# Side-chain replacements in a minibinder against a phage tail terminator-like protein

The target is a phage tail terminator-like protein from Pseudomonas.

Target sequence: MSELKVNAALVSAYLATGIIPQARTAFEGVTFEPKAGQTWARLTNLISYREKVGMASGDSSEVGGILQIDLRYPKGVGTGPMLADADTLMRLFDPPKALIYEGQKVKIRRVQRRAISVEDIWQTVSVDVYYWANIVQP

Starting binder sequence: DKEAQKEFQKELRKFLKRELKEFEKLRKENGGLSRKQIRKFMRKFNKKLQQFLKDFDKKMEKLAAQ

The two are predicted to dock like this:
């Protein structure tokens, strides 16, 4: 069980929505050049903590974090489409939702939409997905 | 559209499976991984995933054009 499976579960769930063309998805630490007039998304997985849980055999740990999903739209196209896409994410990750990838379970603690912001040529809505998972360390 | 989504999920699953195998291989070879090593692998993973998504999109564009 690993942090990679936790990330894979989260990213797979997002990509399955298809709310933004998957090719226009930017990931943490990778250069991405958005084209003006085209919607795009950035995913950032912020692991907040890792704590040993109990003294049971297998030395399980709890990992918790935030998947930040930033949806970027051309300025001036109205807010209907961006709010609809944000609502899709809010429903997808609505607690007590659990995601499963290759035996790794990821539980959603809460999901929160941030206020719409406008900066430069983009208007942005962000969805923060608060998650946790138990990981068995070797 | 529905066919393209099925193909996407199939190819994504294959990509993720390969990356998980590489991660497990690296972990075994090193007797575990430090936080720094995990972050380094995750950065490379993100780069490969972003490229995979672009490559898949190009594949679908070519098929639609024929």
């Amino acid at each position: 069980m690993s942090e990679l499976k936790v990330n894979a579960a989260l990213v797979s769930a997002y990509l399955a929505t298809g709310i933004i063309p998957q090719a226009r998805t930017a990931f943490e630490g990778v250069t991405f050049e958005p084209k003006a007039g085209q919607t795009w998304a950035r995913l950032t997985n912020l692991i907040s903590y890792r704590e040993k849980v109990g003294m049971a055999s297998g030395d399980s740990s709890e990992v918790g974090g935030i998947l930040q999903i930033d949806l970027r739209y051309p300025k001036g196209v109205g807010t209907g489409p961006m709010l609809a896409d944000a609502d899709t994410l809010m429903r997808l990750f609505d607690p007590p939702k659990a995601l499963i990838y290759e035996g790794q379970k990821v539980k959603i603690r809460r999901v929160q939409r941030r206020a719409i912001s406008v900066e430069d040529i983009w208007q942005t809505v962000s969805v923060d997905v608060y998650y946790w998972a138990n990981i068995v360390q070797p | 559209d529905k066919e393209a989504q099925k193909e996407f999920q199939k190819e994504l699953r294959k990509f993720l499976k390969r990356e998980l195998k590489e991660f497990e291989k690296l972990r075994k070879e090193n007797g575990g991984l430090s936080r720094k090593q995990i972050r380094k692998f995750m950065r490379k993973f993100n780069k490969k995933l972003q490229q995979f998504l672009k490559d898949f999109d190009k594949k679908m564009e070519k098929l639609a054009a024929q």

All structures and binding changes described here are computed predictions, not measurements.

1. Relative to the starting design, the first template, Arg35Trp with Ile38Val is predicted to bind better. In the binder's second helix, Arg35 only grazes target Arg50, and Ile38 has no steady partner. Trp35 lies against target Glu3 and Ile47, and Val38 also meets Glu3. The broad indole plausibly covers this surface better than a flexible cation, although the two replacements are not separated. The variant becomes the template.

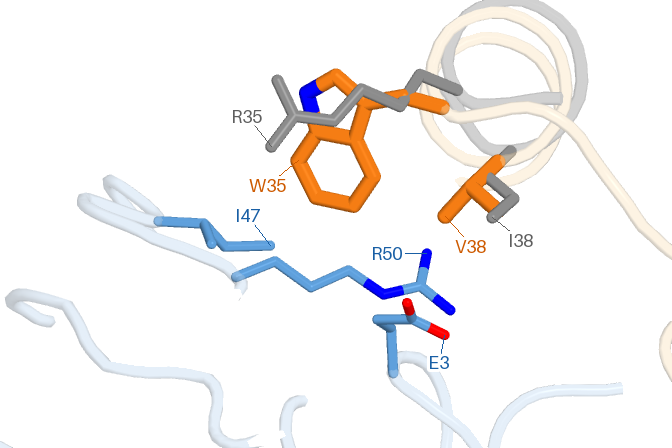
Arg35Trp and Ile38Val with target Glu3, Ile47 and Arg50, with old side chains gray, new ones orange and target residues blue. The close-ups each come from a single predicted structure, whose polar contacts are dashed; only those that persist from model to model count as bonds in the text.

2. Met42Phe, in the second helix, is predicted to enhance affinity. Phe42 keeps methionine's contacts with target Leu4 and Asn7 and adds Glu3, suggesting that a rigid ring fills this site more completely. Elsewhere, binder Arg27 gains a hydrogen bond to the backbone of target Val136, while binder Lys47 loses its packing against target Val30. Phe42 joins the template.

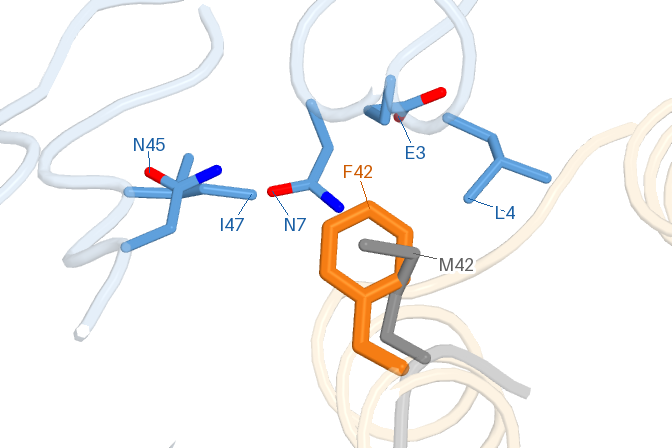
Met42Phe with target Glu3, Leu4, Asn7 and Ile47.

3. The Glu24Lys variant shows sharply reduced predicted binding. Glu24, in the first helix, only brushes target Ser2, and the variant cannot be placed reliably on the target. The charge reversal may be responsible, but so slight a contact does not explain the loss. Glu24 stays.

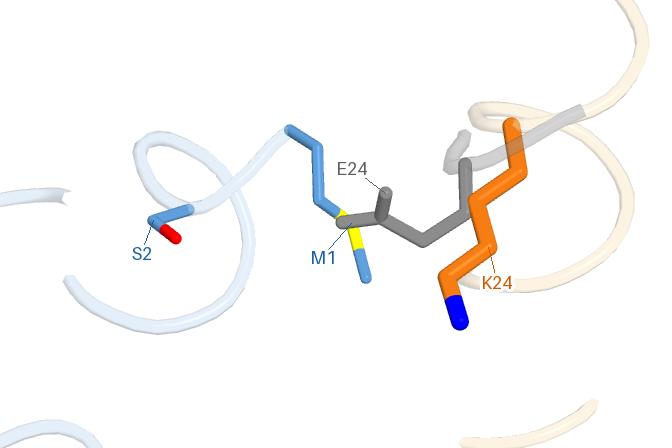
Glu24Lys with target Met1 and Ser2.

4. Of the template and the Phe23Leu variant, the template is by far the better predicted binder. Phe23 rests against target Ser2 and Leu4 from the first helix, whereas the leucine variant has no dependable binding geometry. Leucine is also hydrophobic, so the site appears to need the reach or flat face of a ring. The replacement is discarded.

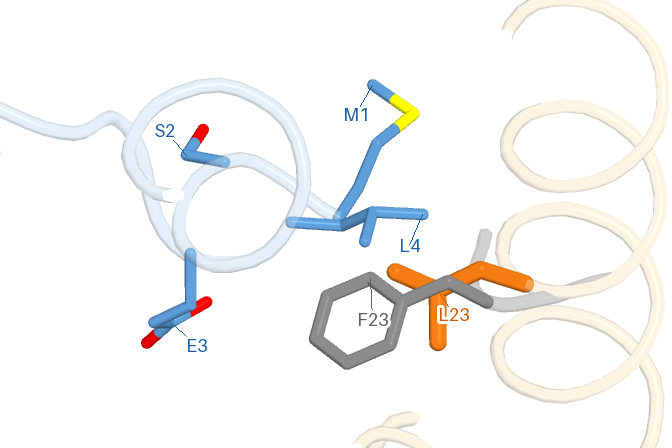
Phe23Leu with target Ser2, Glu3 and Leu4.

5. In predicted binding, Arg27Lys with Phe42Met is a setback from the template. Arg27, in the first helix, hydrogen-bonds to the backbone of target Met1 and Val136 and contacts Ser2 and Pro138, bridging both ends of the target chain. Lys27 keeps only Pro138, perhaps because an amine cannot span what a guanidinium group can. Met42 gives up target Glu3 and undoes the gain of step 2, so lysine's share is uncertain. Neither is kept.

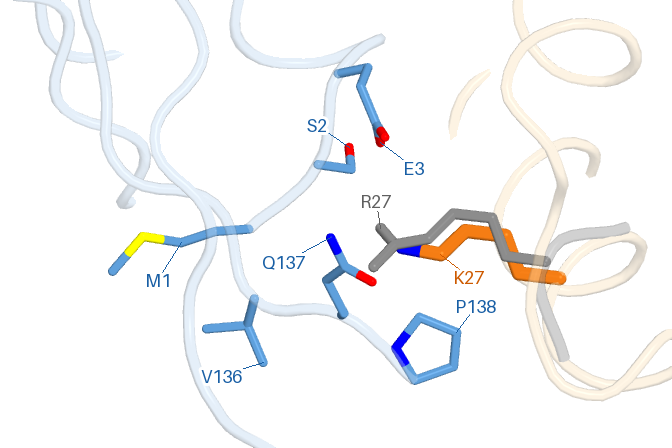
Arg27Lys with target Met1, Ser2, Val136 and Pro138.

6. With Arg27Leu and Gln50Ile present, the binder's hold is expected to loosen greatly. In the template, Gln50 of the second helix hydrogen-bonds to the backbone of target Phe27 and Thr31 and lies against Phe27 and Val30. Neither aliphatic side chain can supply the hydrogen bonds of the residue it replaces, which may be why no reliable complex emerges. The template stands.

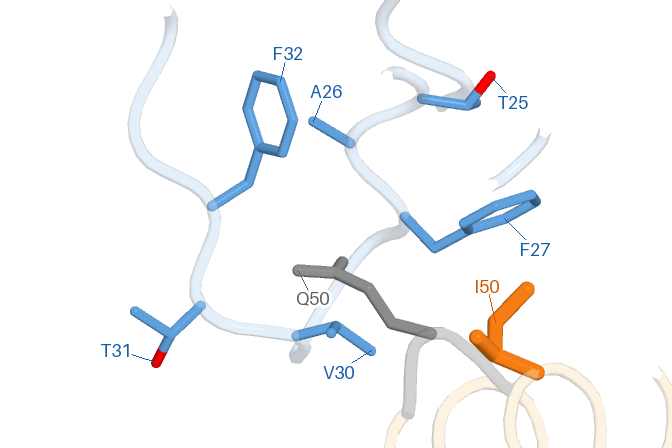
Gln50Ile with target Phe27, Val30 and Thr31.

7. Relative to the template, Phe42Val with Lys47Arg is predicted to bind much worse. Val42 loses target Glu3 and only skims Leu4 and Asn7, while Arg47 firms up lysine's marginal contact with target Val30. Binder Arg27 also loses its bond to target Val136. Valine seems too short for its site, consistent with step 2, although its effect is not isolated. Both are dropped.

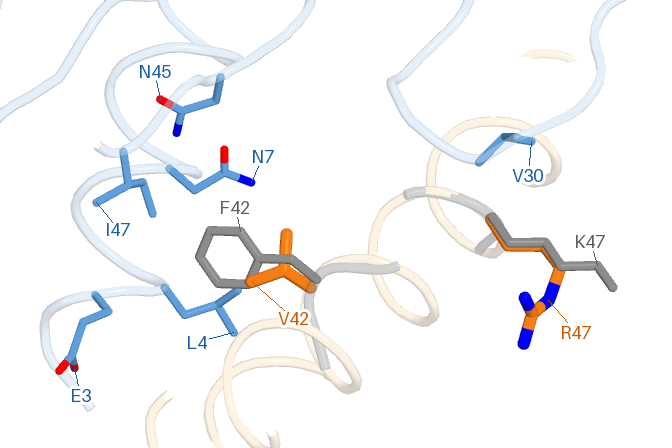
Phe42Val and Lys47Arg with target Glu3, Leu4, Asn7 and Val30.

8. Arg13Met with Leu20His, both in the first helix, is predicted to reduce affinity severely. Arg13 scarcely reaches target Tyr101, whereas Leu20 sits against Leu4, Lys5 and Tyr101. The variant's position on the target is uncertain. A polar imidazole in this largely nonpolar contact is the likelier cause, though either replacement could contribute. The template is unchanged.

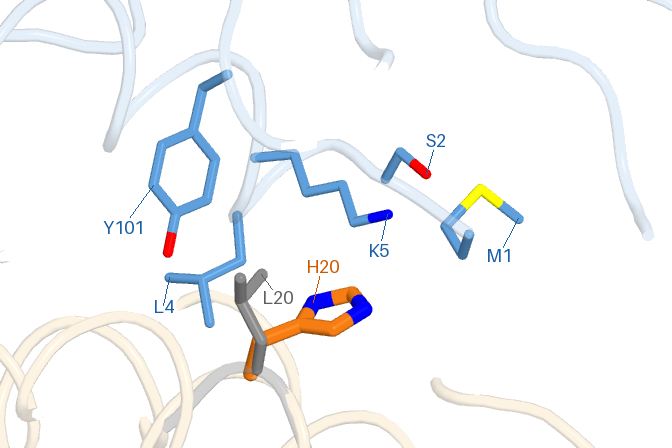
Leu20His with target Leu4, Lys5 and Tyr101.

9. The Phe8Tyr and Trp35Tyr variant shows greatly reduced predicted binding. In the template, Phe8 of the first helix meets target Leu15 and Gln22, and Trp35 covers Ile47, Tyr49 and Arg50. No trustworthy arrangement is found for the variant. The hydroxyl may be unwelcome beside Leu15, or the smaller ring may cover too little at position 35. Neither is adopted.

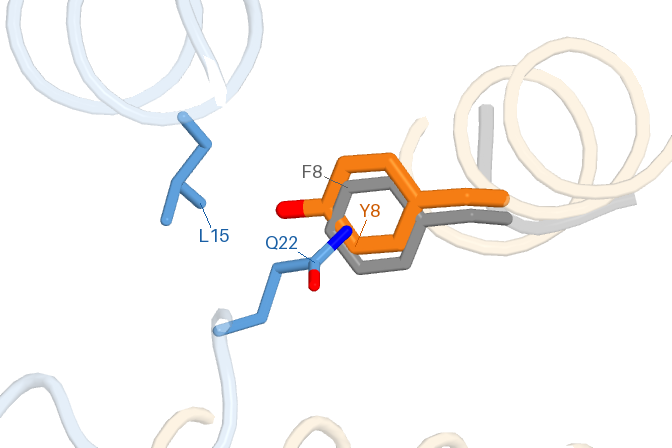
Phe8Tyr with target Leu15 and Gln22.

10. Between the template and the variant carrying Lys28Arg and Trp35Arg, the predictions strongly favor the template. Lys28, in the first helix, is only at the fringe of target Pro138, and neither new arginine finds a steady partner. Tryptophan's contacts with target Ile47, Tyr49 and Arg50 disappear, as does the bond from binder Arg27 to target Val136. Loss of the indole is the more plausible cause. Both are set aside.

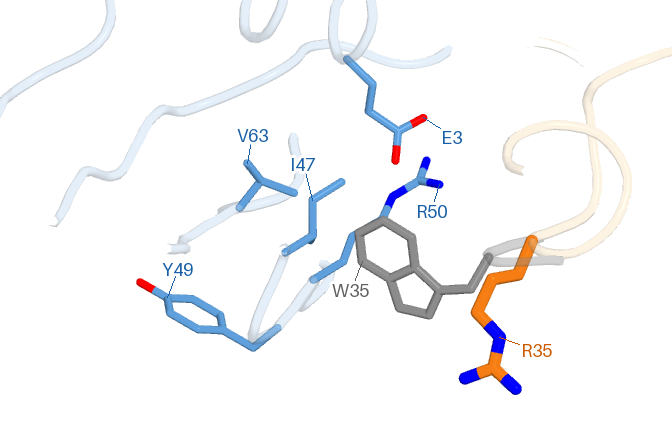
Trp35Arg with target Ile47, Tyr49 and Arg50.

11. In predicted binding, Trp35Arg with Leu53Ile falls far behind the template. Arg35 just grazes target Arg50, a like charge. In the second helix, Ile53 keeps leucine's contacts with target Gln22 and Phe27 but loses Leu15, possibly because of its different branching. Binder Gln5 and Gln50 gain hydrogen bonds to the target backbone, while the binder's bonds to target Thr31 and Val136 are lost. The recurring loss with Arg35 points toward tryptophan without isolating it. The template is retained.

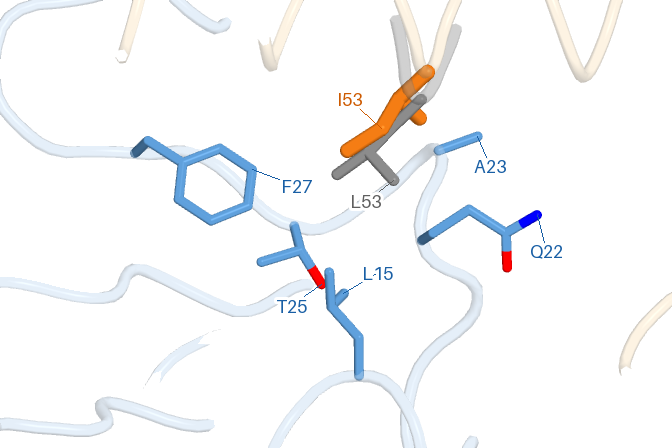
Leu53Ile with target Leu15, Gln22 and Phe27.

12. If Leu12Ala and Phe42Glu are present, the binder's hold is expected to weaken drastically. Leu12, in the first helix, contacts target Leu15, which alanine is probably too short to reach. Glu42 would put a carboxylate where the ring met target Leu4 and the acidic Glu3. Either could explain why the variant has no well-defined placement, and neither is carried forward.

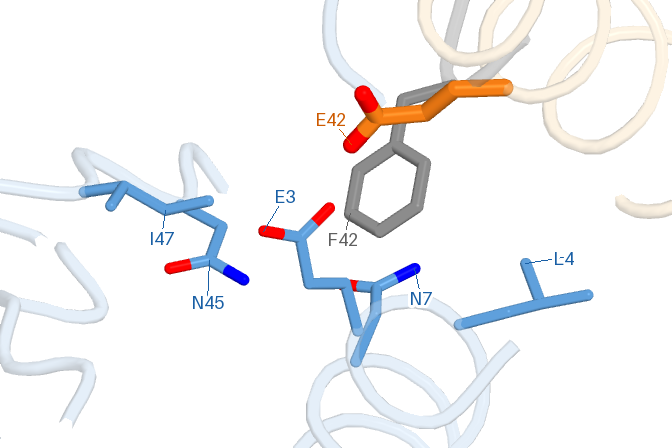
Phe42Glu with target Glu3, Leu4 and Asn7.

13. Relative to the template, Gln9Met with Phe23Tyr is predicted to bind better. In the first helix, Met9 settles against target Ala16, which glutamine hardly reached. Tyr23 preserves the ring's contacts with target Ser2 and Leu4, and now also touches and hydrogen-bonds to Glu3. Binder Gln5 gains hydrogen bonds to target Gln22 and the Leu15 backbone, although binder Leu20 and Val38 lose packing against target Tyr101 and Glu3, respectively. Both replacements appear to suit their partners, and the pair enters the template.

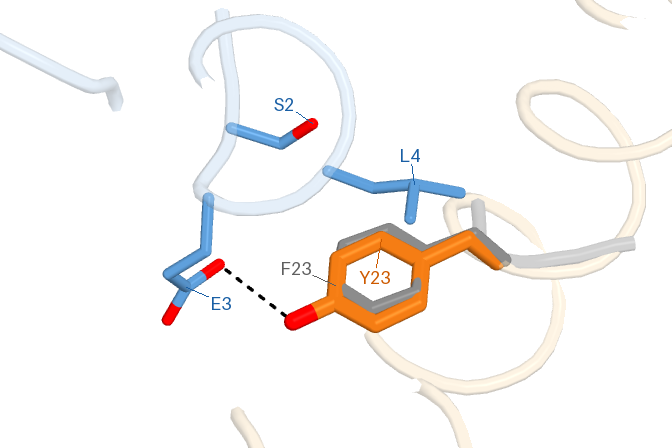
Phe23Tyr with target Ser2, Glu3 and Leu4.

14. Glu19Met with Tyr23Phe is predicted to lower affinity substantially. Position 19, in the first helix, remains marginal to target Leu4 with either side chain. Phe23 loses target Ser2 and Glu3, including the hydrogen bond, and lies against Met1 and Leu4. Binder Arg27 loses target Ser2 and Val136. The hydroxyl may help organize this region, although Met19 could also be costly. The variant is not kept.

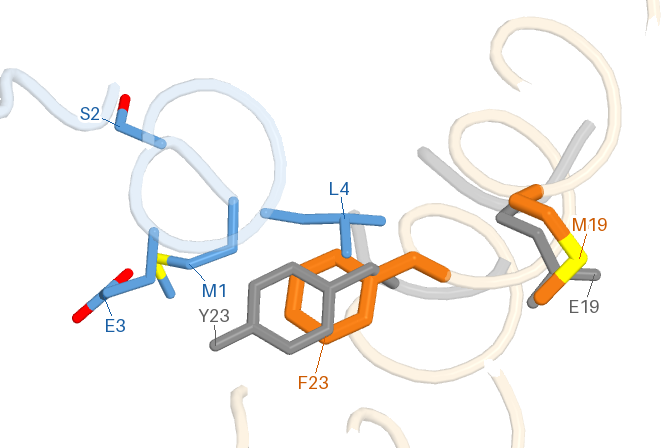
Tyr23Phe and Glu19Met with target Met1, Ser2, Glu3 and Leu4.

15. The Leu20Ile and Leu49Trp variant shows reduced predicted binding. Ile20 keeps target Leu4 and Lys5 and adds Tyr101. In the second helix, Trp49 extends leucine's contact with target Phe27 to Val11 and Leu15. Binder Tyr23 no longer lies against target Glu3, but the contacts mostly expand and do not explain the decline. Both leucines stay.

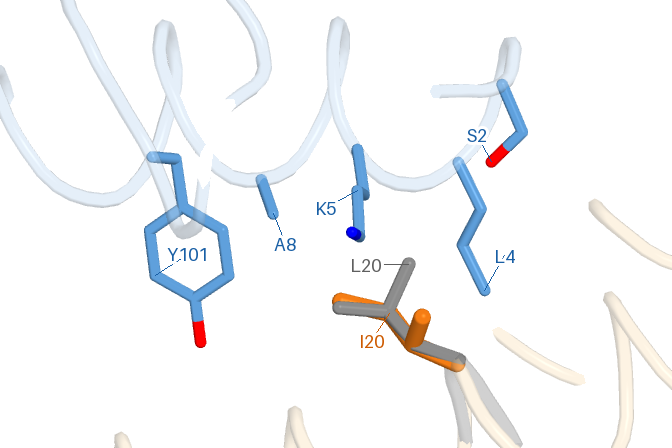
Leu20Ile with target Leu4, Lys5 and Tyr101.

16. Of the template and the Tyr23Phe and Val38Ile variant, the template is predicted to bind far better. Position 38 stays at the edge of target Glu3 and Arg50 with either residue. Phe23 again loses target Glu3, and binder Arg27 loses target Ser2 and its bonds to Met1 and Val136. Together with step 14, this suggests that the tyrosine hydroxyl matters, though it is never removed alone. The template is kept.

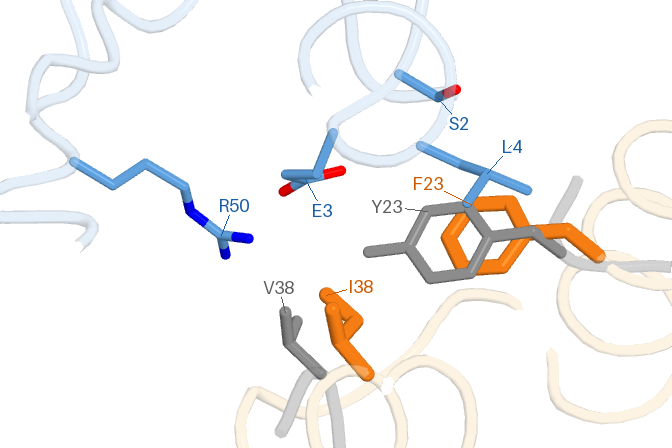
Tyr23Phe and Val38Ile with target Ser2, Glu3, Leu4 and Arg50.

17. In predicted binding, Gly32Leu is neither a clear gain nor a clear loss. Gly32, in the loop between the binder's helices, only brushes target Pro138, whereas Leu32 contacts Arg50, Lys52, Gln137 and Pro138. This mostly polar surface may offer leucine little benefit. Gly32 remains.

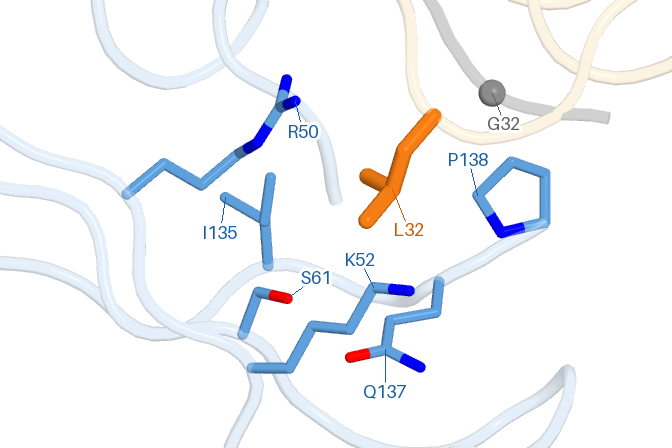
Gly32Leu with target Arg50, Lys52, Gln137 and Pro138.

The best design is the template from step 13, which carries Gln9Met, Phe23Tyr, Arg35Trp, Ile38Val and Met42Phe. It is predicted to bind far better than the starting design, with a confidently modelled interface.

Final binder sequence: DKEAQKEFMKELRKFLKRELKEYEKLRKENGGLSWKQVRKFFRKFNKKLQQFLKDFDKKMEKLAAQ

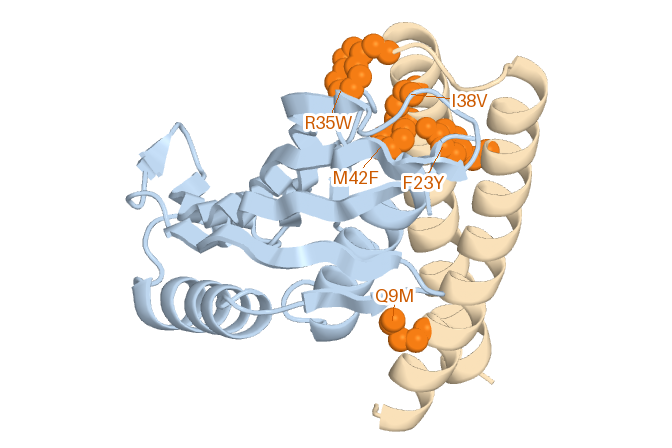
The final complex, with the target pale blue, the binder pale orange and the side chains that differ from the start as orange spheres.

Against this target, the predictions favor aromatic side chains around target Glu3, Leu4 and Ile47: phenylalanine at binder position 42, tryptophan at 35, and tyrosine at 23, where it can hydrogen-bond to Glu3. They also favor polar groups that reach the target backbone, with binder Arg27 bonding to Met1 and Val136, and binder Gln50 to Phe27 and Thr31. Binder Phe8, Met9, Leu12, Leu20, Leu49 and Leu53 supply nonpolar cover over target Leu4, Leu15, Ala16 and Phe27. Only the preferences at binder positions 23 (a ring) and 42, and for glutamate over lysine at 24, rest on single replacements.

The predictions disfavor smaller or charged side chains at the aromatic sites, loss of the backbone hydrogen bonds, and lysine at binder position 24. Extra bulk at binder position 32, or at 49 alongside Ile20, adds contacts without improving predicted binding.